# Fitting a Minibinder to the Edge of a DUF4252 Sheet

A tyrosine on a helix marks one end of this binding site, offering both an aromatic ring to lean against and a hydroxyl for hydrogen bonding. Nearby, an exposed β-strand presents its backbone to any partner that can line up beside it. Both belong to our target, a DUF4252 domain-containing protein from Bacteroidales.

Target sequence: MKRIVWLLSFCLCCIWAEAQEGLQIAQLFDGRYAHRKDAVEVLVKGRKLKPYQLALFRSLTLQADLAEQRFIERLVEADAARATDKESGKVGGRLYYGFFCIPGEKSPFRYIFFKNKALTSPENPEITLVYMEGEATLEELKRMFE

The starting minibinder, 74 residues long: MRREELREFFRELSEEEYREVERALRRSGFNVDGEAEDEPRTLVVPAVAADHLIRGVDSELARRIFPGRRIRIE

The two are predicted to dock like this:
């Protein structure tokens, strides 16, 4: 009894500490889609990002059914609630696209870009999700990616 | 034909830049001439490809060429 409780407390502390400082979308980049033939991930880091004032760029593009769309949408919206600067749009009450700037941990800022093409093209249910870290403001990034 | 799709995906690169990408893909174990059974999950490409990949253009073509792959720029 006491040994089991101690182990559960240890596990909860690790989970709790990660949730305090992490983003909900982080779980989408933990290898979850490694087995999916309809997904592509891109990872860029290092000096190649200097012209963008970024330290990290990660993207995930996948085809998602309605349940997956809702799941990813919920994670993005939860993280977007923490944004200090944002631009987004909805279709039929659902998040269609969003660009969100959130206070960073290692870099000054963390950025989330989300787009769900299913809302305008149901035959092509493509979700694009981009996570970035860096020093640029949202407006500077928007100008660089125009 | 995978090679033709790959060249189309990277059509904005010069021939020299494209050859650099092809060499990096081959070093990662990617078969540029056709699909192979034991291709690696992670593909490493040179920095010359970074802007194209960051922009995310041609996502449908990317999924055809790199299904289930993680592309890393080094």
């Amino acid at each position: 009894m006491k040994r089991i409780v101690w182990l559960l407390s240890f596990c909860l502390c690790c989970i709790w500490a990660e949730a305090q400082e992490g983003l909900q979308i982080a779980q989408l980049f933990d290898g979850r889609y490694a087995h999916r033939k309809d997904a592509v991930e891109v990872l860029v880091k290092g000096r190649k990002l200097k012209p963008y004032q970024l330290a990290l760029f990660r993207s995930l593009t996948l085809q998602a059914d309605l349940a997956e769309q809702r799941f990813i949408e919920r994670l993005v919206e939860a993280d977007a609630a923490r944004a200090t600067d944002k631009e987004s749009g909805k279709v039929g009450g659902r998040l269609y696209y969003g660009f969100f700037c959130i206070p960073g941990e290692k870099s000054p800022f963390r950025y989330i870009f989300f787009k769900n093409k299913a809302l305008t093209s149901p035959e092509n249910p493509e979700i694009t999700l981009v996570y970035m870290e860096g020093e640029a403001t949202l407006e500077e990034l928007k100008r660089m990616f125009e | 034909m995978r090679r033709e799709e790959l060249r189309e995906f990277f059509r904005e690169l010069s021939e020299e830049e494209y050859r650099e990408v092809e060499r990096a893909l081959r070093r990662s174990g990617f078969n540029v001439d056709g699909e192979a059974e034991d291709e690696p999950r992670t593909l490493v490409v040179p920095a010359v490809a970074a802007d194209h990949l960051i922009r995310g253009v041609d996502s449908e073509l990317a999924r055809r060429i790199f299904p289930g792959r993680r592309i890393r720029i080094e």

The binder's second strand pairs with the target's, with binder R69, I71 and I73 forming backbone hydrogen bonds to target E41 and L43. From the binder's third helix, D51 and I54 meet that tyrosine, Y52, while R63 on the fourth helix forms a salt bridge with target E126.

Every structure here comes from a model, and every effect on binding is computed from those structures rather than measured. Each design applies its swaps to the running best, initially the starting sequence, and is compared with it.

## 1. What happens with L53M/I73E?

Binder L53, in the third helix, only grazes target V42. On the pairing strand, I73 bonds to the backbone of target L43 and rests against V44 and K48.

The predicted effect is negative, and the model cannot place the binder with confidence. A charged glutamate plausibly suits the greasy V44 poorly, although the methionine may contribute too.

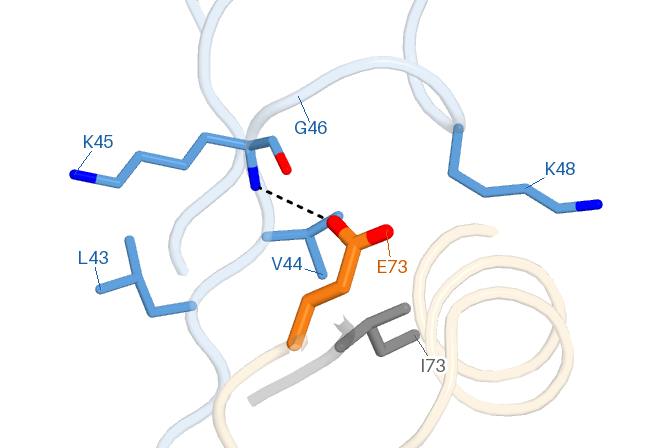
The I73E swap, with the old side chain in gray, the new one in orange and target residues, including L43, V44 and K48, in blue. In every panel, a dashed line is a polar contact in that particular model; some don't hold up in repeat predictions, and the text doesn't count them.

## 2. How does histidine compare with arginine in R63H?

From the fourth helix, binder R63 lies against target D38, V40 and Q63 and pairs its charge with E126.

The swap is predicted to be neutral, so arginine stays. Histidine hydrogen-bonds to target T61 and E126, and binder V57 gains contacts while binder S59, P67 and G68 lose some. These changes may roughly cancel, suggesting that E126 can accept either polar partner.

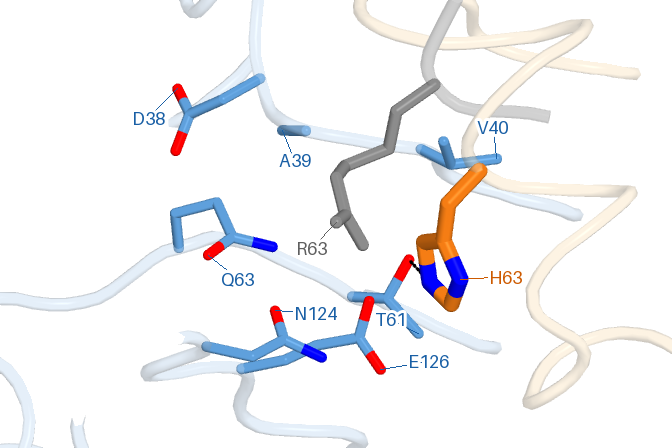
R63H among target residues including D38, V40, T61, Q63 and E126.

## 3. What do R41F and A47M do together?

Binder R41 sits in a loop touching target A34, and A47, in the third helix, lies against target K48.

R41F/A47M underperforms badly in silico, with no reliable bound arrangement. Methionine may be too long for the alanine's space, or the loop may need a polar residue. This design cannot separate the two explanations.

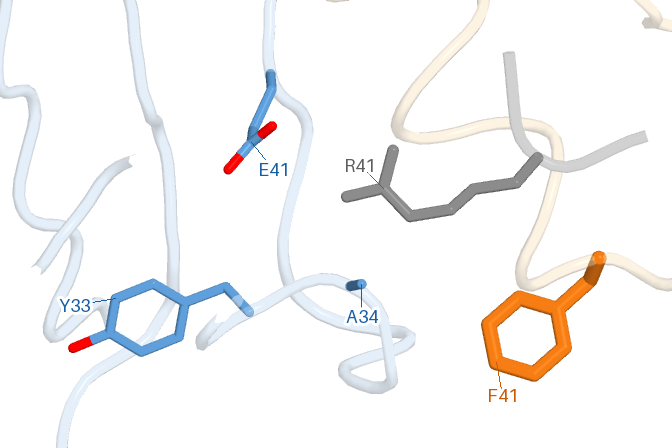
R41F laid onto the earlier design's pose, near target Y33, A34 and E41.

## 4. Does E74I matter at the end of the chain?

The binder's last residue, E74, makes a hydrogen bond to target K48 through its backbone.

Predicted binding is essentially unchanged, and the swap is not kept. Isoleucine makes the same bond, which probably explains the tolerance, since a backbone bond needs no particular side chain. Elsewhere, binder V57 gains contacts as binder S59 and R63 give some up.

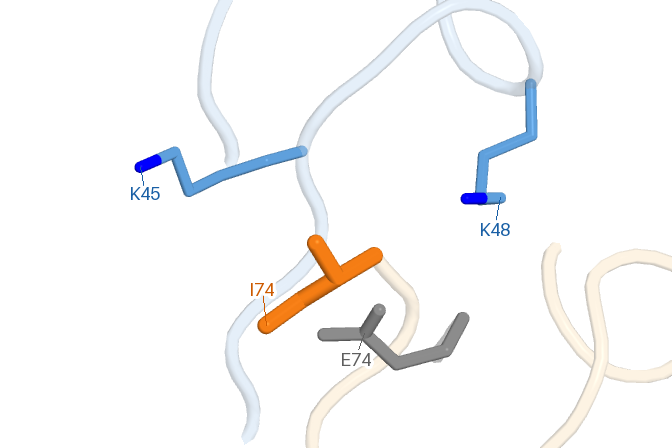
E74I beside target K45 and K48.

## 5. How does R41M/I73Y fare?

Binder R41 touches target A34 from its loop, while I73 pairs with target L43 and leans on V44 and K48.

This combination is predicted to be strongly deleterious, and no trustworthy complex emerges. Tyrosine may be too bulky beside V44. However, both designs that replace R41 do very poorly, so losing the arginine is also a credible cause.

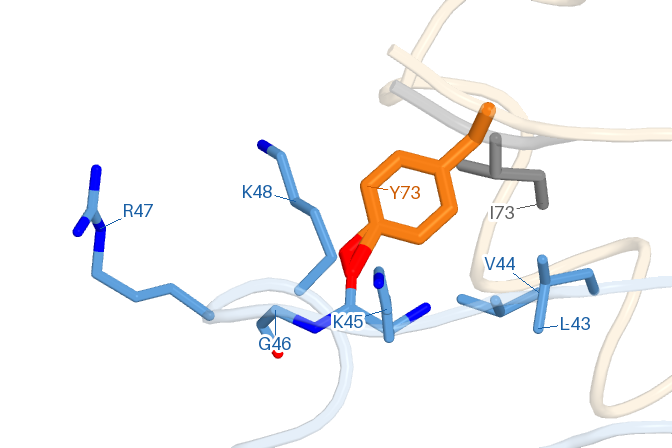
I73Y alongside the target stretch from L43 to K48.

## 6. What does D51V change at the tyrosine?

Binder D51, on the third helix, hydrogen-bonds to target Y52.

With valine there, the design underperforms in silico and its placement on the target becomes uncertain. Valine's side chain cannot hydrogen-bond, so the likely cost is the missing polar link to the tyrosine. The starting design remains the running best.

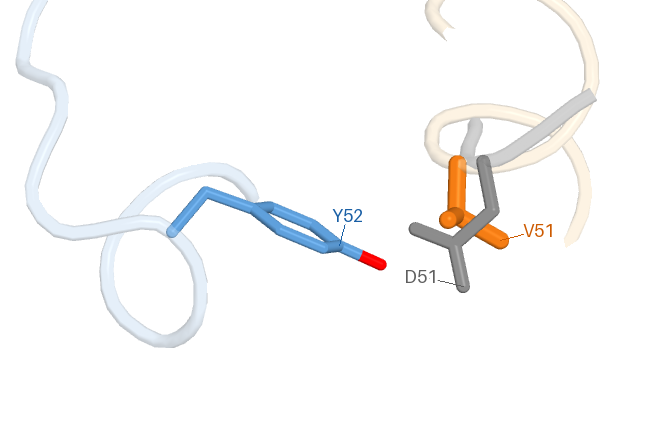
D51V next to target Y52.

## 7. What comes of P67Q/R72I?

Binder P67, in the loop leading into the pairing strand, touches target K37. Within that strand, R72 lies against target L43.

The predicted effect is positive, and this design becomes the running best. Q67 now meets target D38, while I72 only brushes L43. Binder D58 gains a salt bridge and a backbone hydrogen bond with target K117, plus contact with T128. Binder S59 loses its bond to target E126, and R63 leaves target V40 and Q63.

Removing proline may let the loop settle differently, and isoleucine generally favors strands, but neither swap can take the credit alone.

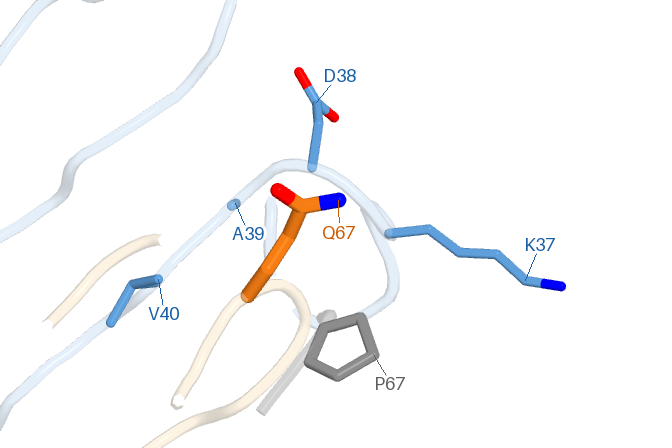
P67Q with target K37, D38, A39 and V40.

## 8. How does the interface respond to D51I/G68Y?

Binder D51 supplies the hydrogen bond to target Y52. In the loop before the pairing strand, G68 bonds backbone to backbone with target K37 and A39.

The predicted effect is strongly negative, leaving no dependable model of the complex. Like valine, isoleucine cannot replace aspartate's hydrogen bond. Putting tyrosine in glycine's place may also crowd a loop that runs close to the target.

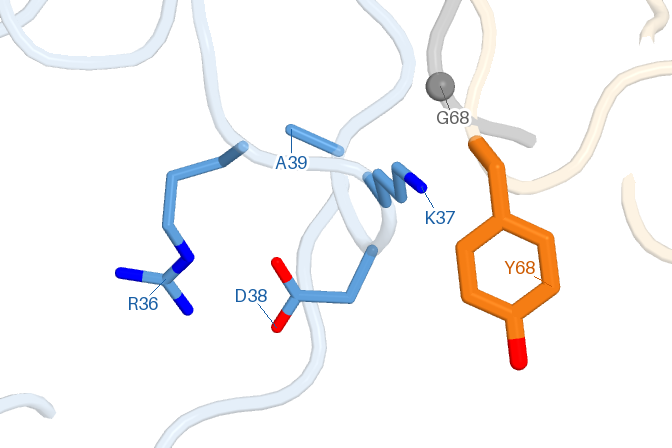
G68Y near target R36, K37, D38 and A39.

## 9. What does one more carbon do in V57I?

Binder V57 sits in a loop over the target's sheet, in light contact with target F57, S59, T61 and V130.

The swap is predicted to be deleterious, even though isoleucine settles against target V42 and S59. The contacts do not explain this result, a reminder that closer contact need not mean a better design.

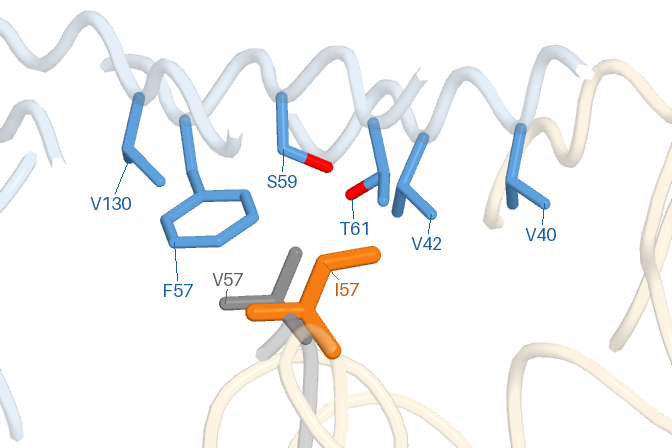
V57I over target residues including V42, F57, S59, T61 and V130.

## 10. Where does I54P/R69F lead?

Binder I54, in the third helix, nestles against the rings of target Y52 and F57. On the pairing strand, R69 shares a backbone hydrogen bond with target E41.

In silico, the pair underperforms by a wide margin, and the binder finds no convincing position. Proline is the natural suspect, because it lacks the amide hydrogen a helix relies on and cannot reach as far as isoleucine. This design alone cannot assign the blame.

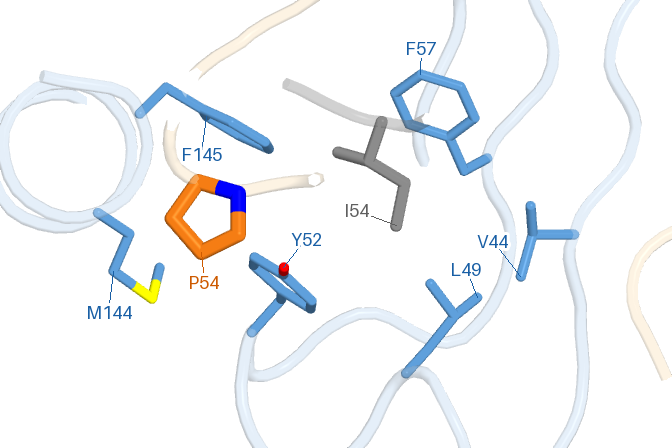
I54P laid onto the earlier design's pose, among target residues including V44, Y52, F57 and F145.

## 11. What is the effect of G68N?

Binder G68 has no side chain and links its loop to the backbone of target K37 and A39.

Asparagine is predicted to be deleterious here. Both backbone links survive and N68 adds contact with K37, but neighboring Q67 loses touch with target D38. Glycine may allow a close approach or a loop shape that larger residues disturb, which would also fit the design carrying G68Y.

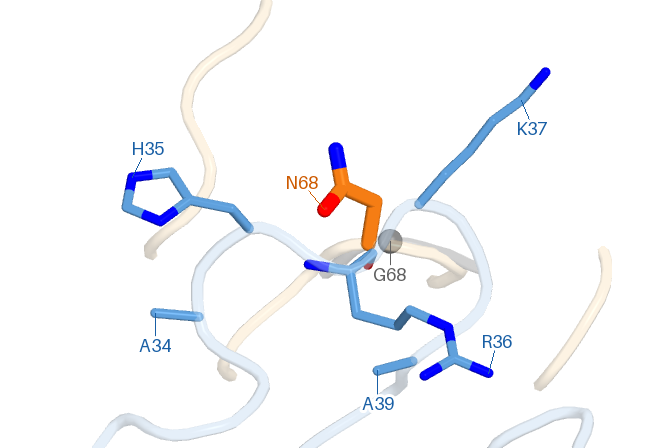
G68N beside target residues including R36, K37 and A39.

## 12. What does R69F do on its own?

Binder R69 meets target E41 backbone to backbone, and this time I54 is left intact.

The design outperforms the running best in silico, so R69F is carried forward with P67Q/R72I. Phenylalanine keeps the E41 bond without adding a target contact of its own, while binder V57 settles onto target V130. The benefit may be indirect, perhaps through a steadier strand. It also points to I54P as the main problem in design 10.

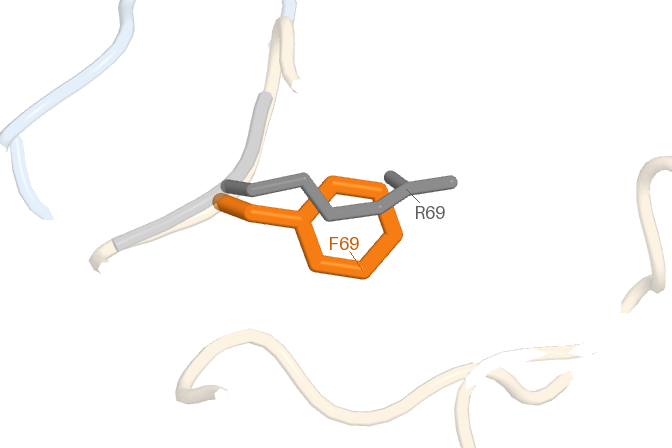
R69F on the binder, with no target residue close enough to be drawn.

## 13. What does one fewer carbon do in I73V?

In the running best, binder I73 pairs with the backbone of target L43 and rests against V44.

The swap is predicted to be strongly beneficial and joins the running best. Valine keeps the same partners, so the contacts alone do not account for the gain. One possibility is that a smaller, strand-friendly side chain lets the two strands sit together more comfortably. That would fit the poor showing of the designs with charged glutamate or bulky tyrosine here, though each carries a second swap.

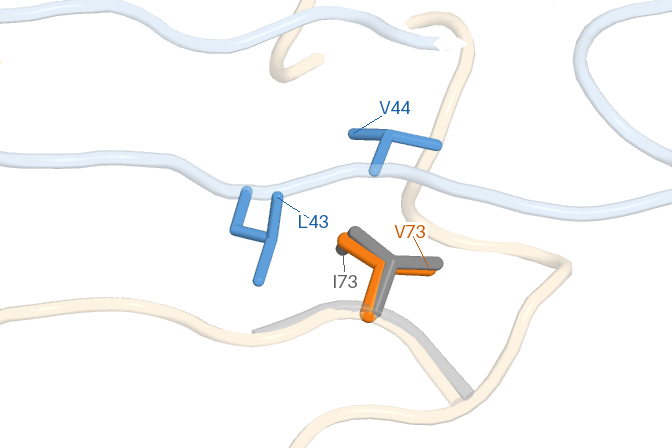
I73V with target L43 and V44.

## 14. How does F66V play out?

Binder F66, in the fourth helix, lies against target V40.

The predicted effect is large and negative, and the model no longer settles on a credible complex. Valine may be too short to fill the ring's space, and its branching next to the backbone is a poor match for a helix.

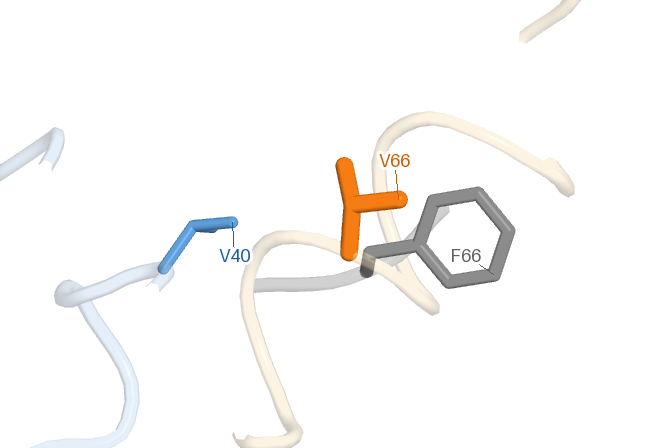
F66V beside target V40.

## 15. What about isoleucine, in F66I?

This swap again replaces the binder phenylalanine that touches target V40, now with a side chain one carbon larger than valine.

It too is predicted to be strongly deleterious. I66 does reach V40, and binder Q67 joins it there, but binder V57 loses contact with target F57. Simply touching V40 appears insufficient. Both replacements suggest that the ring's size and shape, or its better fit to a helix, support this part of the binder.

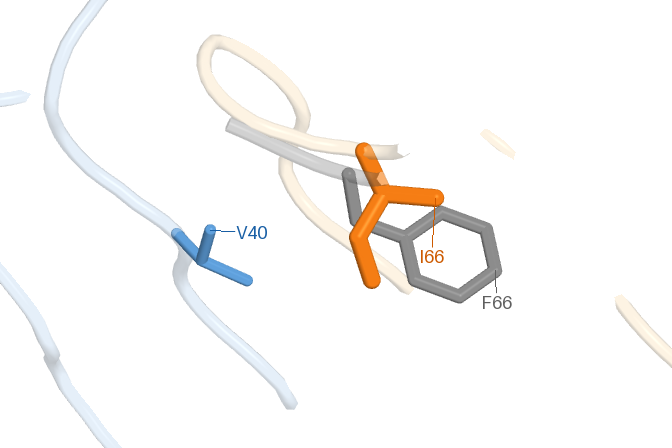
F66I beside target V40.

## 16. How do V57F and G68N combine?

Binder V57 now rests on target F57 and V130, while G68 bonds to the backbone of target K37 and A39.

V57F/G68N underperforms in silico and is set aside. The new ring spreads across target F57, S59, T128 and V130, and N68 still hydrogen-bonds to K37 and A39. However, binder D58 loses its salt bridge with target K117, and Q67 again leaves target D38. Since G68N is unfavorable alone, the ring's own effect remains unclear.

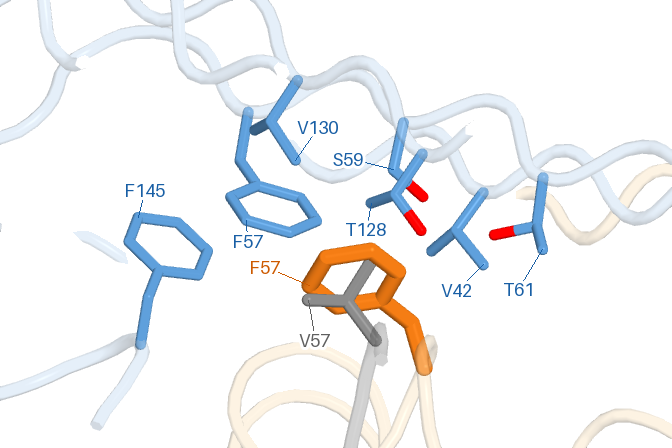
V57F among target residues including F57, S59, T128 and V130.

## What this target wants from a binder

The best design overall carries P67Q/R69F/R72I/I73V. It far outperforms the start in silico, and its interface is modelled with confidence.

Its sequence: MRREELREFFRELSEEEYREVERALRRSGFNVDGEAEDEPRTLVVPAVAADHLIRGVDSELARRIFQGFRIIVE

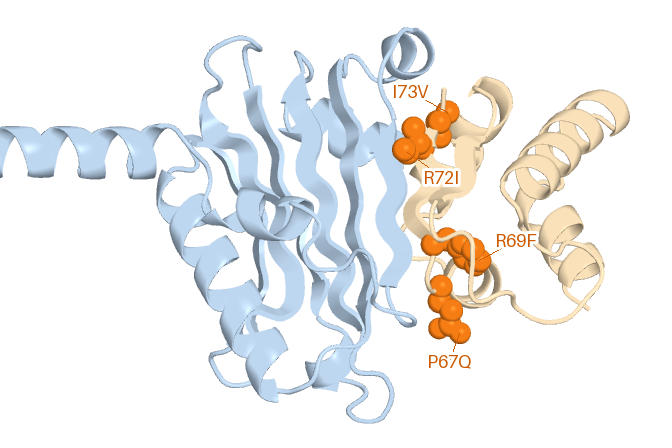
The whole final complex, with the target in pale blue, the binder in pale orange and the side chains that differ from the start as orange spheres.

The predictions favor a binder that extends the target's sheet, with backbone bonds from binder positions 68, 69, 71 and 73 to target K37, A39, E41 and L43. Along that stretch they prefer glycine at 68, phenylalanine over arginine at 69, and a compact valine at 73 against target V44. Glutamine at 67 and isoleucine at 72 are favored as a pair.

Around the strand, the favored design matches each patch of the target in kind. Hydrophobic I54 meets target V44, Y52, F57 and F145, the small V57 sits on target F57 and V130, and aromatic F66 covers target V40. Polar links run from binder D51 to target Y52, from D58 to target K117 and T128, and from R63 to target E126, where histidine does about as well in the starting design.

The predictions argue against a branched hydrophobic residue at binder position 51 or 66, isoleucine at 57, and replacing glycine at 68. With less certainty, because the swaps come in pairs, they also discourage proline at 54, charge or bulk at 73, and hydrophobic replacements for R41.